Fitting a nanobody to a mixed surface on an ArsR family regulator

A surface that mixes exposed hydrocarbon with charges and backbone polar groups poses a double problem: a binder must cover the first without depriving the others of hydrogen-bond partners. This site, on an ArsR family transcriptional regulator from Sulfolobaceae, is such a surface, assembled from helix, strands and loops. Every structure and effect described here is computed, and none has been confirmed by experiment.

Target sequence: MSDDLKKIIELLNNPVLSNSSRLGILISLYILGKTTFAELQKSTEIPKSSLHMHLQILEENGLVTVKKIPTLSGPRTIVQITEKGVEEIKKYINVIRDIKI

Starting nanobody: QVQLVEYGGGSVQAGGYLRLSCVASGSISGIIVTGWYRQAPGKERELVASITSLGDTRYADSVKGRFTISRDNAKNTVYLQMNSLKPEDTAVYYCAAQKIEDIGRTYWGQGTQVTVSS

A model of the two together, with the target as the first chain:
Amino acid sequence: MSDDLKKIIELLNNPVLSNSSRLGILISLYILGKTTFAELQKSTEIPKSSLHMHLQILEENGLVTVKKIPTLSGPRTIVQITEKGVEEIKKYINVIRDIKI
Amino acid sequence: QVQLVEYGGGSVQAGGYLRLSCVASGSISGIIVTGWYRQAPGKERELVASITSLGDTRYADSVKGRFTISRDNAKNTVYLQMNSLKPEDTAVYYCAAQKIEDIGRTYWGQGTQVTVSS
């Protein structure tokens, strides 16, 4: 089995990131960095209840942080990718980039 | 580091109008909310209006229906249109902003005086 195929299969077996919505959310946070829940929802177009659920799973696995912080316009939910989350996304990027075609 | 500069303050008669501008410069990437505060002599500074990067607005009850906050992203400017001005609107008006990178810190302008005479 080629090394590229083994790497792809390992990514597909990730119980957290094999879900396409959670992978998409983590990629979005990798690009956006620290952002608000409202801005993340606009960017991903995931329904609010589903986004809350996926962020909870990502946070429980140490891939994001989710914090409520007071602001000038009232409390806001702030979401940020962690170092562990960045490492996991880089695995996907490196596998895709290194595929010879 | 964000610098905020207010323009448009002055004196008007009751029932008049003014438009304040808050121009942001410096490291303005990541501003998620900009607002207007005011402070009358002997009173605490109070929120007048705020606008988020997504366009959501919030107003103090005392100014609803009379004041309108808006934003021009191309000019990095937030406006406060103040209509039907009353003597109790007399205050120093301050622009304030918060950035996502340091959301606990508030950046303040120097303030502009608004005086409404009877």

Residues are numbered sequentially along each chain, without an antibody numbering scheme. Mutations are always in the binder, and each mutant is compared with the parent sequence, the best design up to that point.

The first mutant combines L54R and A96G. In CDR2, L54 rests against the target's helical A38 and E39, while A96 in CDR3 grazes target L72. With these mutations, the binder is predicted to hold the target more loosely. No reliable pose emerges, so the contacts cannot explain the loss, although arginine near target K42 could meet repulsion.

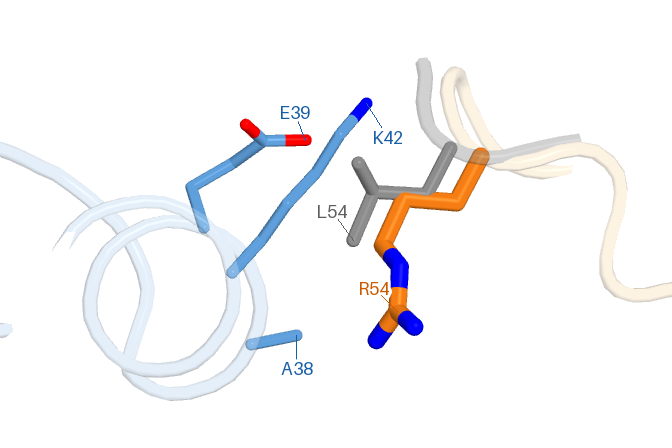
L54R beside target A38, E39 and K42, with the old side chain gray, the new one orange and target residues blue. Here and below, any dashes link polar atoms that lie close in one sampled model; the text goes by what most predictions agree on, which may be fewer bonds.

L54I changes the same leucine, together with R58K, whose arginine lies against target S73 and hydrogen-bonds to its backbone. The predicted interaction benefits, and this mutant becomes the parent sequence. I54 keeps target A38 and E39 and also reaches K42, whereas K58 only brushes S73. Branching at the beta carbon may suit the helix surface, though the two mutations are not separated.

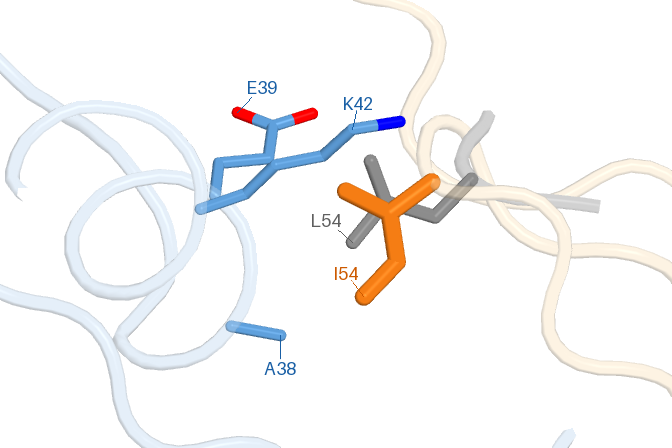
L54I with target A38, E39 and K42.

I32K and S50R replace a CDR1 isoleucine that sits on target T36 and a CDR2 serine at the edge of target L72 and S73. This mutant is expected to bind far less strongly than the parent sequence. Its placement is uncertain, but long, charged side chains may be hard to bury at either position.

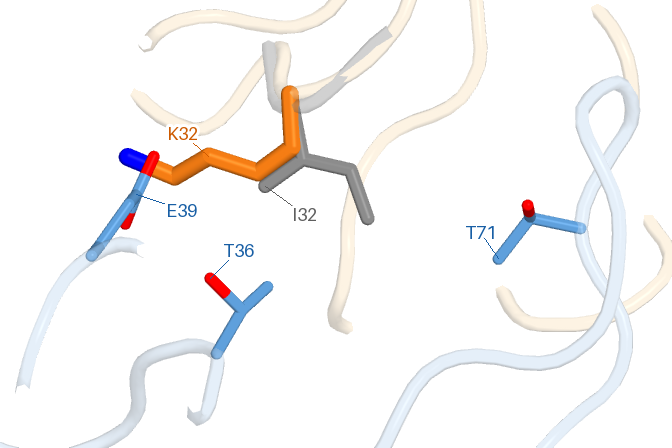
I32K, overlaid on the parent's pose, with target T36, E39 and T71.

G35S adds a side chain where the binder just meets target L72, and I100T alters a CDR3 residue nestled against target K34, T35 and I78. The computed outcome is a large loss, with no dependable pose. Threonine would offer target I78 less hydrocarbon, and serine may crowd L72; either could be responsible.

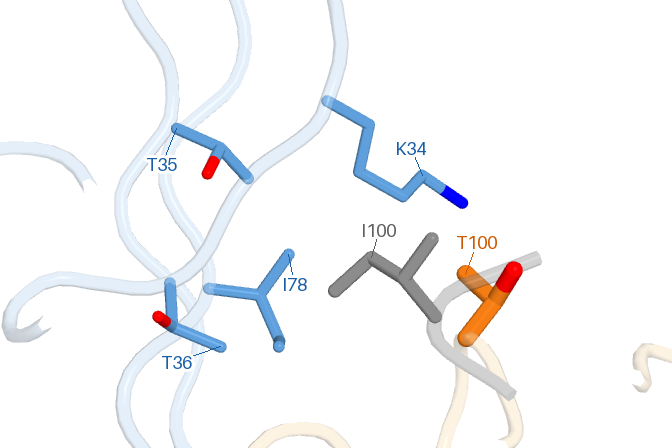
I100T with target K34, T35, T36 and I78.

I32Y changes the contact with target T36, and I103L changes the CDR3 residue covering I69 and I78 on the target's strands. The binder is predicted to attach much more loosely, and no trustworthy complex forms. Both replacements remain largely hydrophobic, which suggests a problem of size or shape.

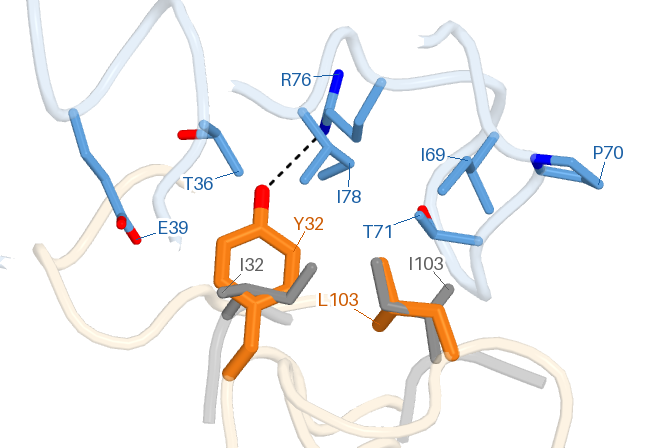
I103L and I32Y with target T36, E39, I69, T71 and I78.

S50N and I103M revisit the serine bordering target L72 and S73 and the isoleucine on target I69 and I78. The modelled interaction suffers. N50 hydrogen-bonds to the backbone of target L72 and leans on S73, while M103 touches I69 and T71 but leaves I78. The new bond may not repay the altered packing.

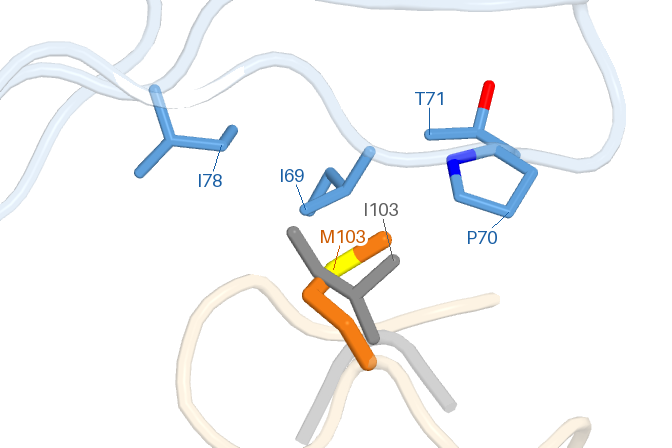
I103M with target I69, P70, T71 and I78.

G35Y and T52V affect two light contacts, the glycine's with target L72 and the threonine's with target S73 and R76. Predicted binding is far weaker than for the parent sequence, and the pose is unresolved. A ring may not fit in place of glycine, although the lost threonine hydroxyl could also matter.

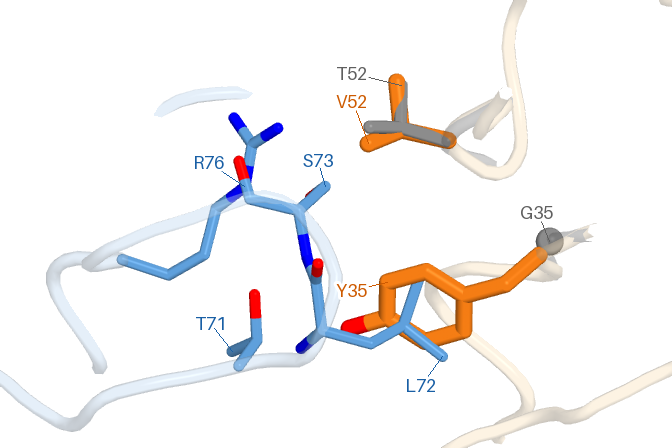
T52V and G35Y, overlaid on the parent's pose, with target T71, L72, S73 and R76.

S50T and K58L both concern residues that skim target S73, with S50 also near L72. The predicted result is a wash, and neither mutation is kept. T50 now sits against both target residues and L58 against S73, so closer packing on this loop does not seem sufficient for a gain.

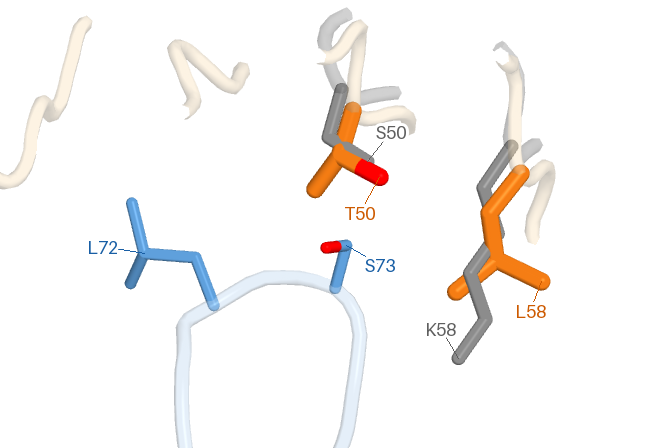
S50T and K58L with target L72 and S73.

G35R replaces the glycine near target L72, and E101D shortens a CDR3 acid that lightly touches target K34. The binder is expected to grip the target far more loosely. No credible pose is available, but aspartate preserves the charge, making the bulky arginine the likelier cause.

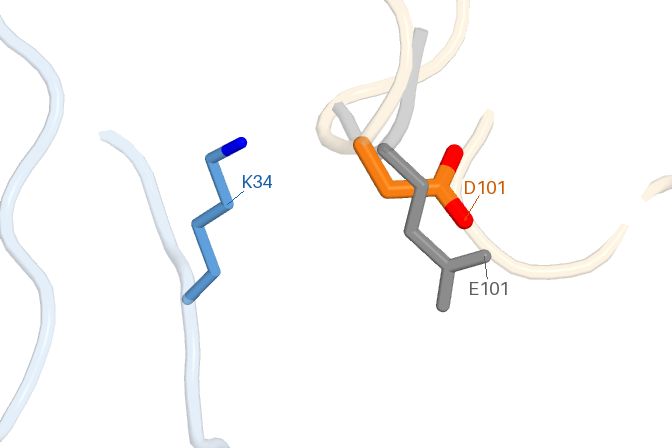
E101D, overlaid on the parent's pose, with target K34.

I28T changes a CDR1 residue with no lasting target contact. It comes with Q98N in CDR3, where glutamine lies against target T71 and L72 and hydrogen-bonds to the L72 backbone. The predicted interaction improves, and both mutations enter the parent sequence. T28 stays clear of the target, and N98 preserves the glutamine's contacts. Elsewhere, binder Y37 gains a hydrogen bond to the target L72 backbone, binder S50 gains one to S73, and framework L47 settles against S73. The shorter amide plausibly lets the target loop approach the framework more closely.

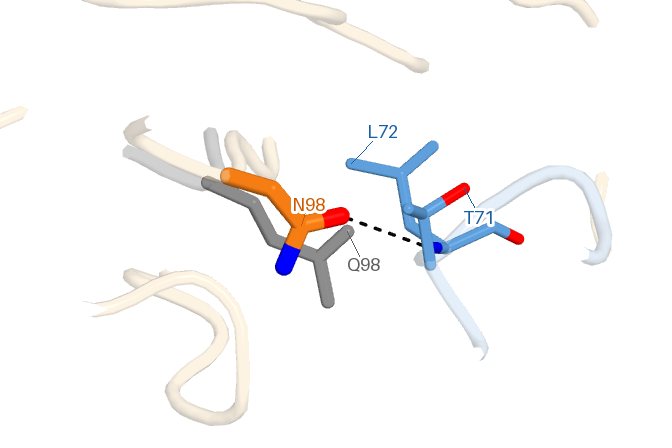
Q98N with target T71 and L72.

V33I enlarges a CDR1 residue resting on target L72, while I103N makes polar a residue that now covers target I69, T71 and I78. This mutant is predicted to bind about as strongly as the parent sequence, which is retained. I33 adds target T71, but N103 only grazes K67, I69 and P70. Binder S50 and K58 lose their hydrogen bonds to target S73, and N98 its packing against L72. Gains and losses may cancel, or the hydrophobic contact at 103 may be dispensable.

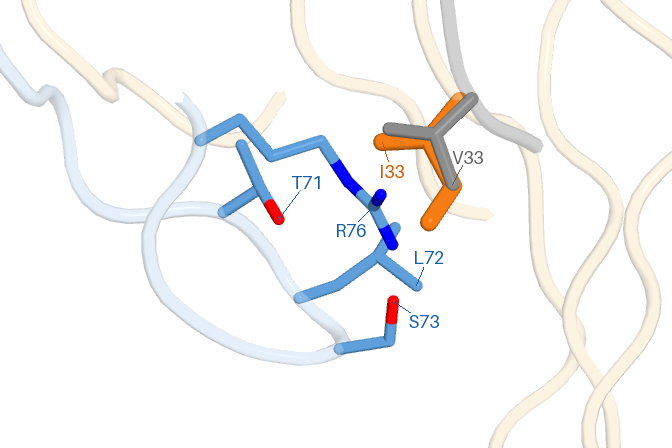
V33I with target T71, L72, S73 and R76.

I54V and I103V each trim an isoleucine, one against target A38, E39 and K42, the other against target I69, T71 and I78. The computed outcome is a gain, and this mutant becomes the parent sequence. V54 keeps its helix contacts, and V103 keeps target I69 and I78 while releasing T71; binder N98 no longer presses on target L72. The contacts do not explain the gain, though valine may cover these patches with less crowding.

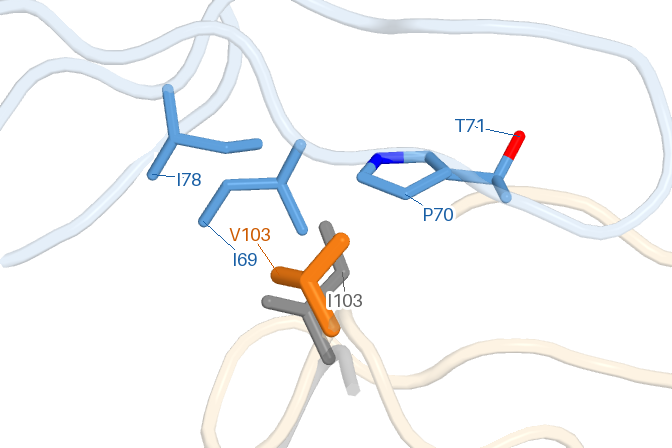
I103V with target I69, P70, T71 and I78.

I32H and G35S alter the residues beside target T36 and L72, respectively. Predicted binding becomes much looser, with no reliable pose. Every replacement tried at either position has accompanied a large loss, suggesting tight steric limits, although none was tested alone.

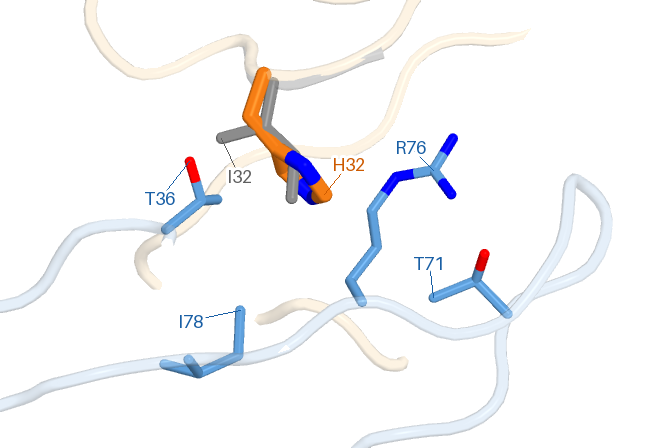
I32H with target T36, T71, R76 and I78.

V33Q and T34I change neighbouring binder residues, the valine lying on target L72 and the threonine just reaching it. The modelled strength of the interaction is essentially unaffected, and the parent sequence stands. Q33 hydrogen-bonds to target T71, S73 and R76, while I34 has no persistent contact. Binder Y37 shifts its bond from the target L72 backbone to that of S73, W108 meets L72, and S50 and N98 lose their bonds to the loop. One polar network apparently substitutes for another.

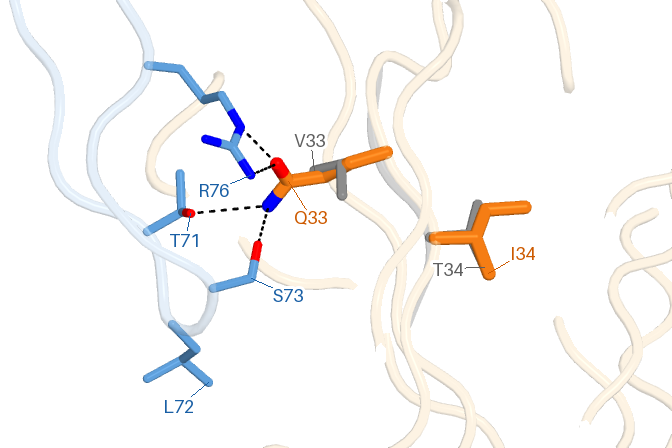
V33Q and T34I with target T71, L72, S73 and R76.

K58N replaces a lysine now hydrogen-bonded to the target S73 backbone, and N98Q lengthens the amide that touches target T71 and bonds to the L72 backbone. This mutant is expected to bind less strongly than the parent sequence. N58 only brushes target S73. Q98 keeps the backbone bond and adds packing on target L72, and binder V103 regains T71. However, binder Y37 and S50 lose their hydrogen bonds and L47 slides from target S73 to L72, which suggests a displaced loop.

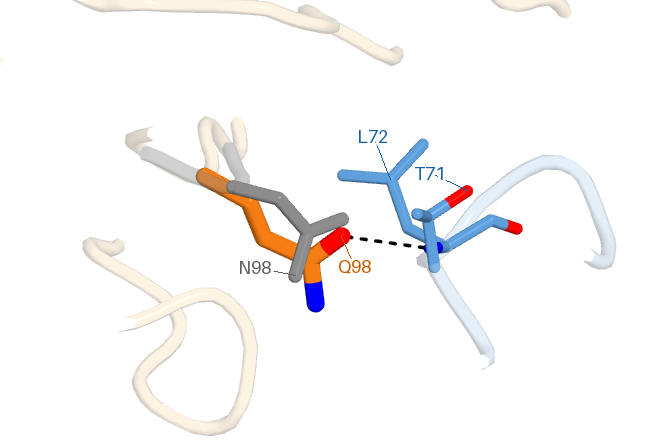
N98Q with target T71 and L72.

V54L, at the valine touching target A38, E39 and K42, is paired with N98Q at the same amide beside target T71 and L72. The predicted outcome is a loss. L54 misses target K42, Q98 again presses on L72, and the changes at binder Y37, S50 and L47 recur. Their recurrence implicates glutamine in the rearrangement, though leucine may share the cost.

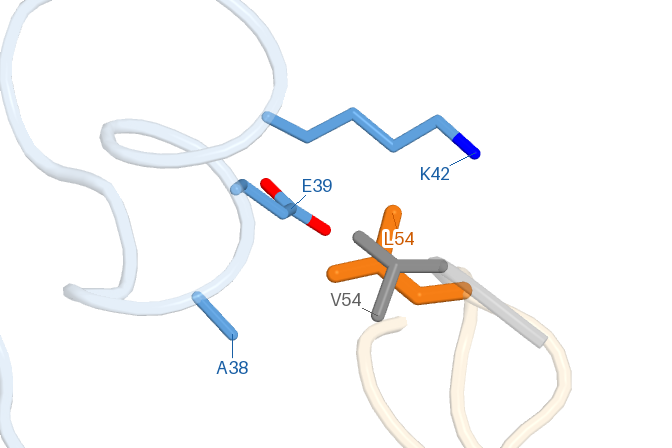
V54L with target A38, E39 and K42.

The best design overall carries I28T, L54V, R58K, Q98N and I103V. It is predicted to bind far better than the starting nanobody, with moderate confidence in the modelled interface.

Final sequence: QVQLVEYGGGSVQAGGYLRLSCVASGSTSGIIVTGWYRQAPGKERELVASITSVGDTKYADSVKGRFTISRDNAKNTVYLQMNSLKPEDTAVYYCAANKIEDVGRTYWGQGTQVTVSS

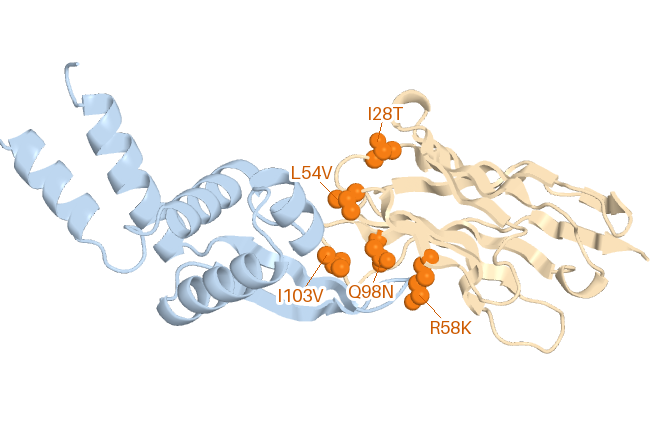
The final complex, with the target pale blue, the binder pale orange and side chains differing from the start as orange spheres.

The predictions favor a binder that surrounds the target's T71, L72 and S73 loop with compact side chains and hydrogen-bond partners. Binder V33 and Y37 cover L72, Y37 and N98 bond to its backbone, and L47, S50 and K58 engage S73. Asparagine appears preferable to glutamine at 98. On the target helix, the favored arrangement is a beta-branched hydrophobic residue at binder 54, spanning A38, E39 and K42, with binder S53 bonded to E39. Binder I32 covers target T36, I100 covers K34, T35 and I78, and V103 covers I69 and I78, although positions 33 and 103 can each accept a polar residue in some combinations.

Because all mutations came in pairs, individual assignments remain inferences. With that reservation, the predictions argue against any side chain at binder 35, a ring or charge at 32, threonine at 100, arginine at 50 or 54, and leucine or methionine at 103.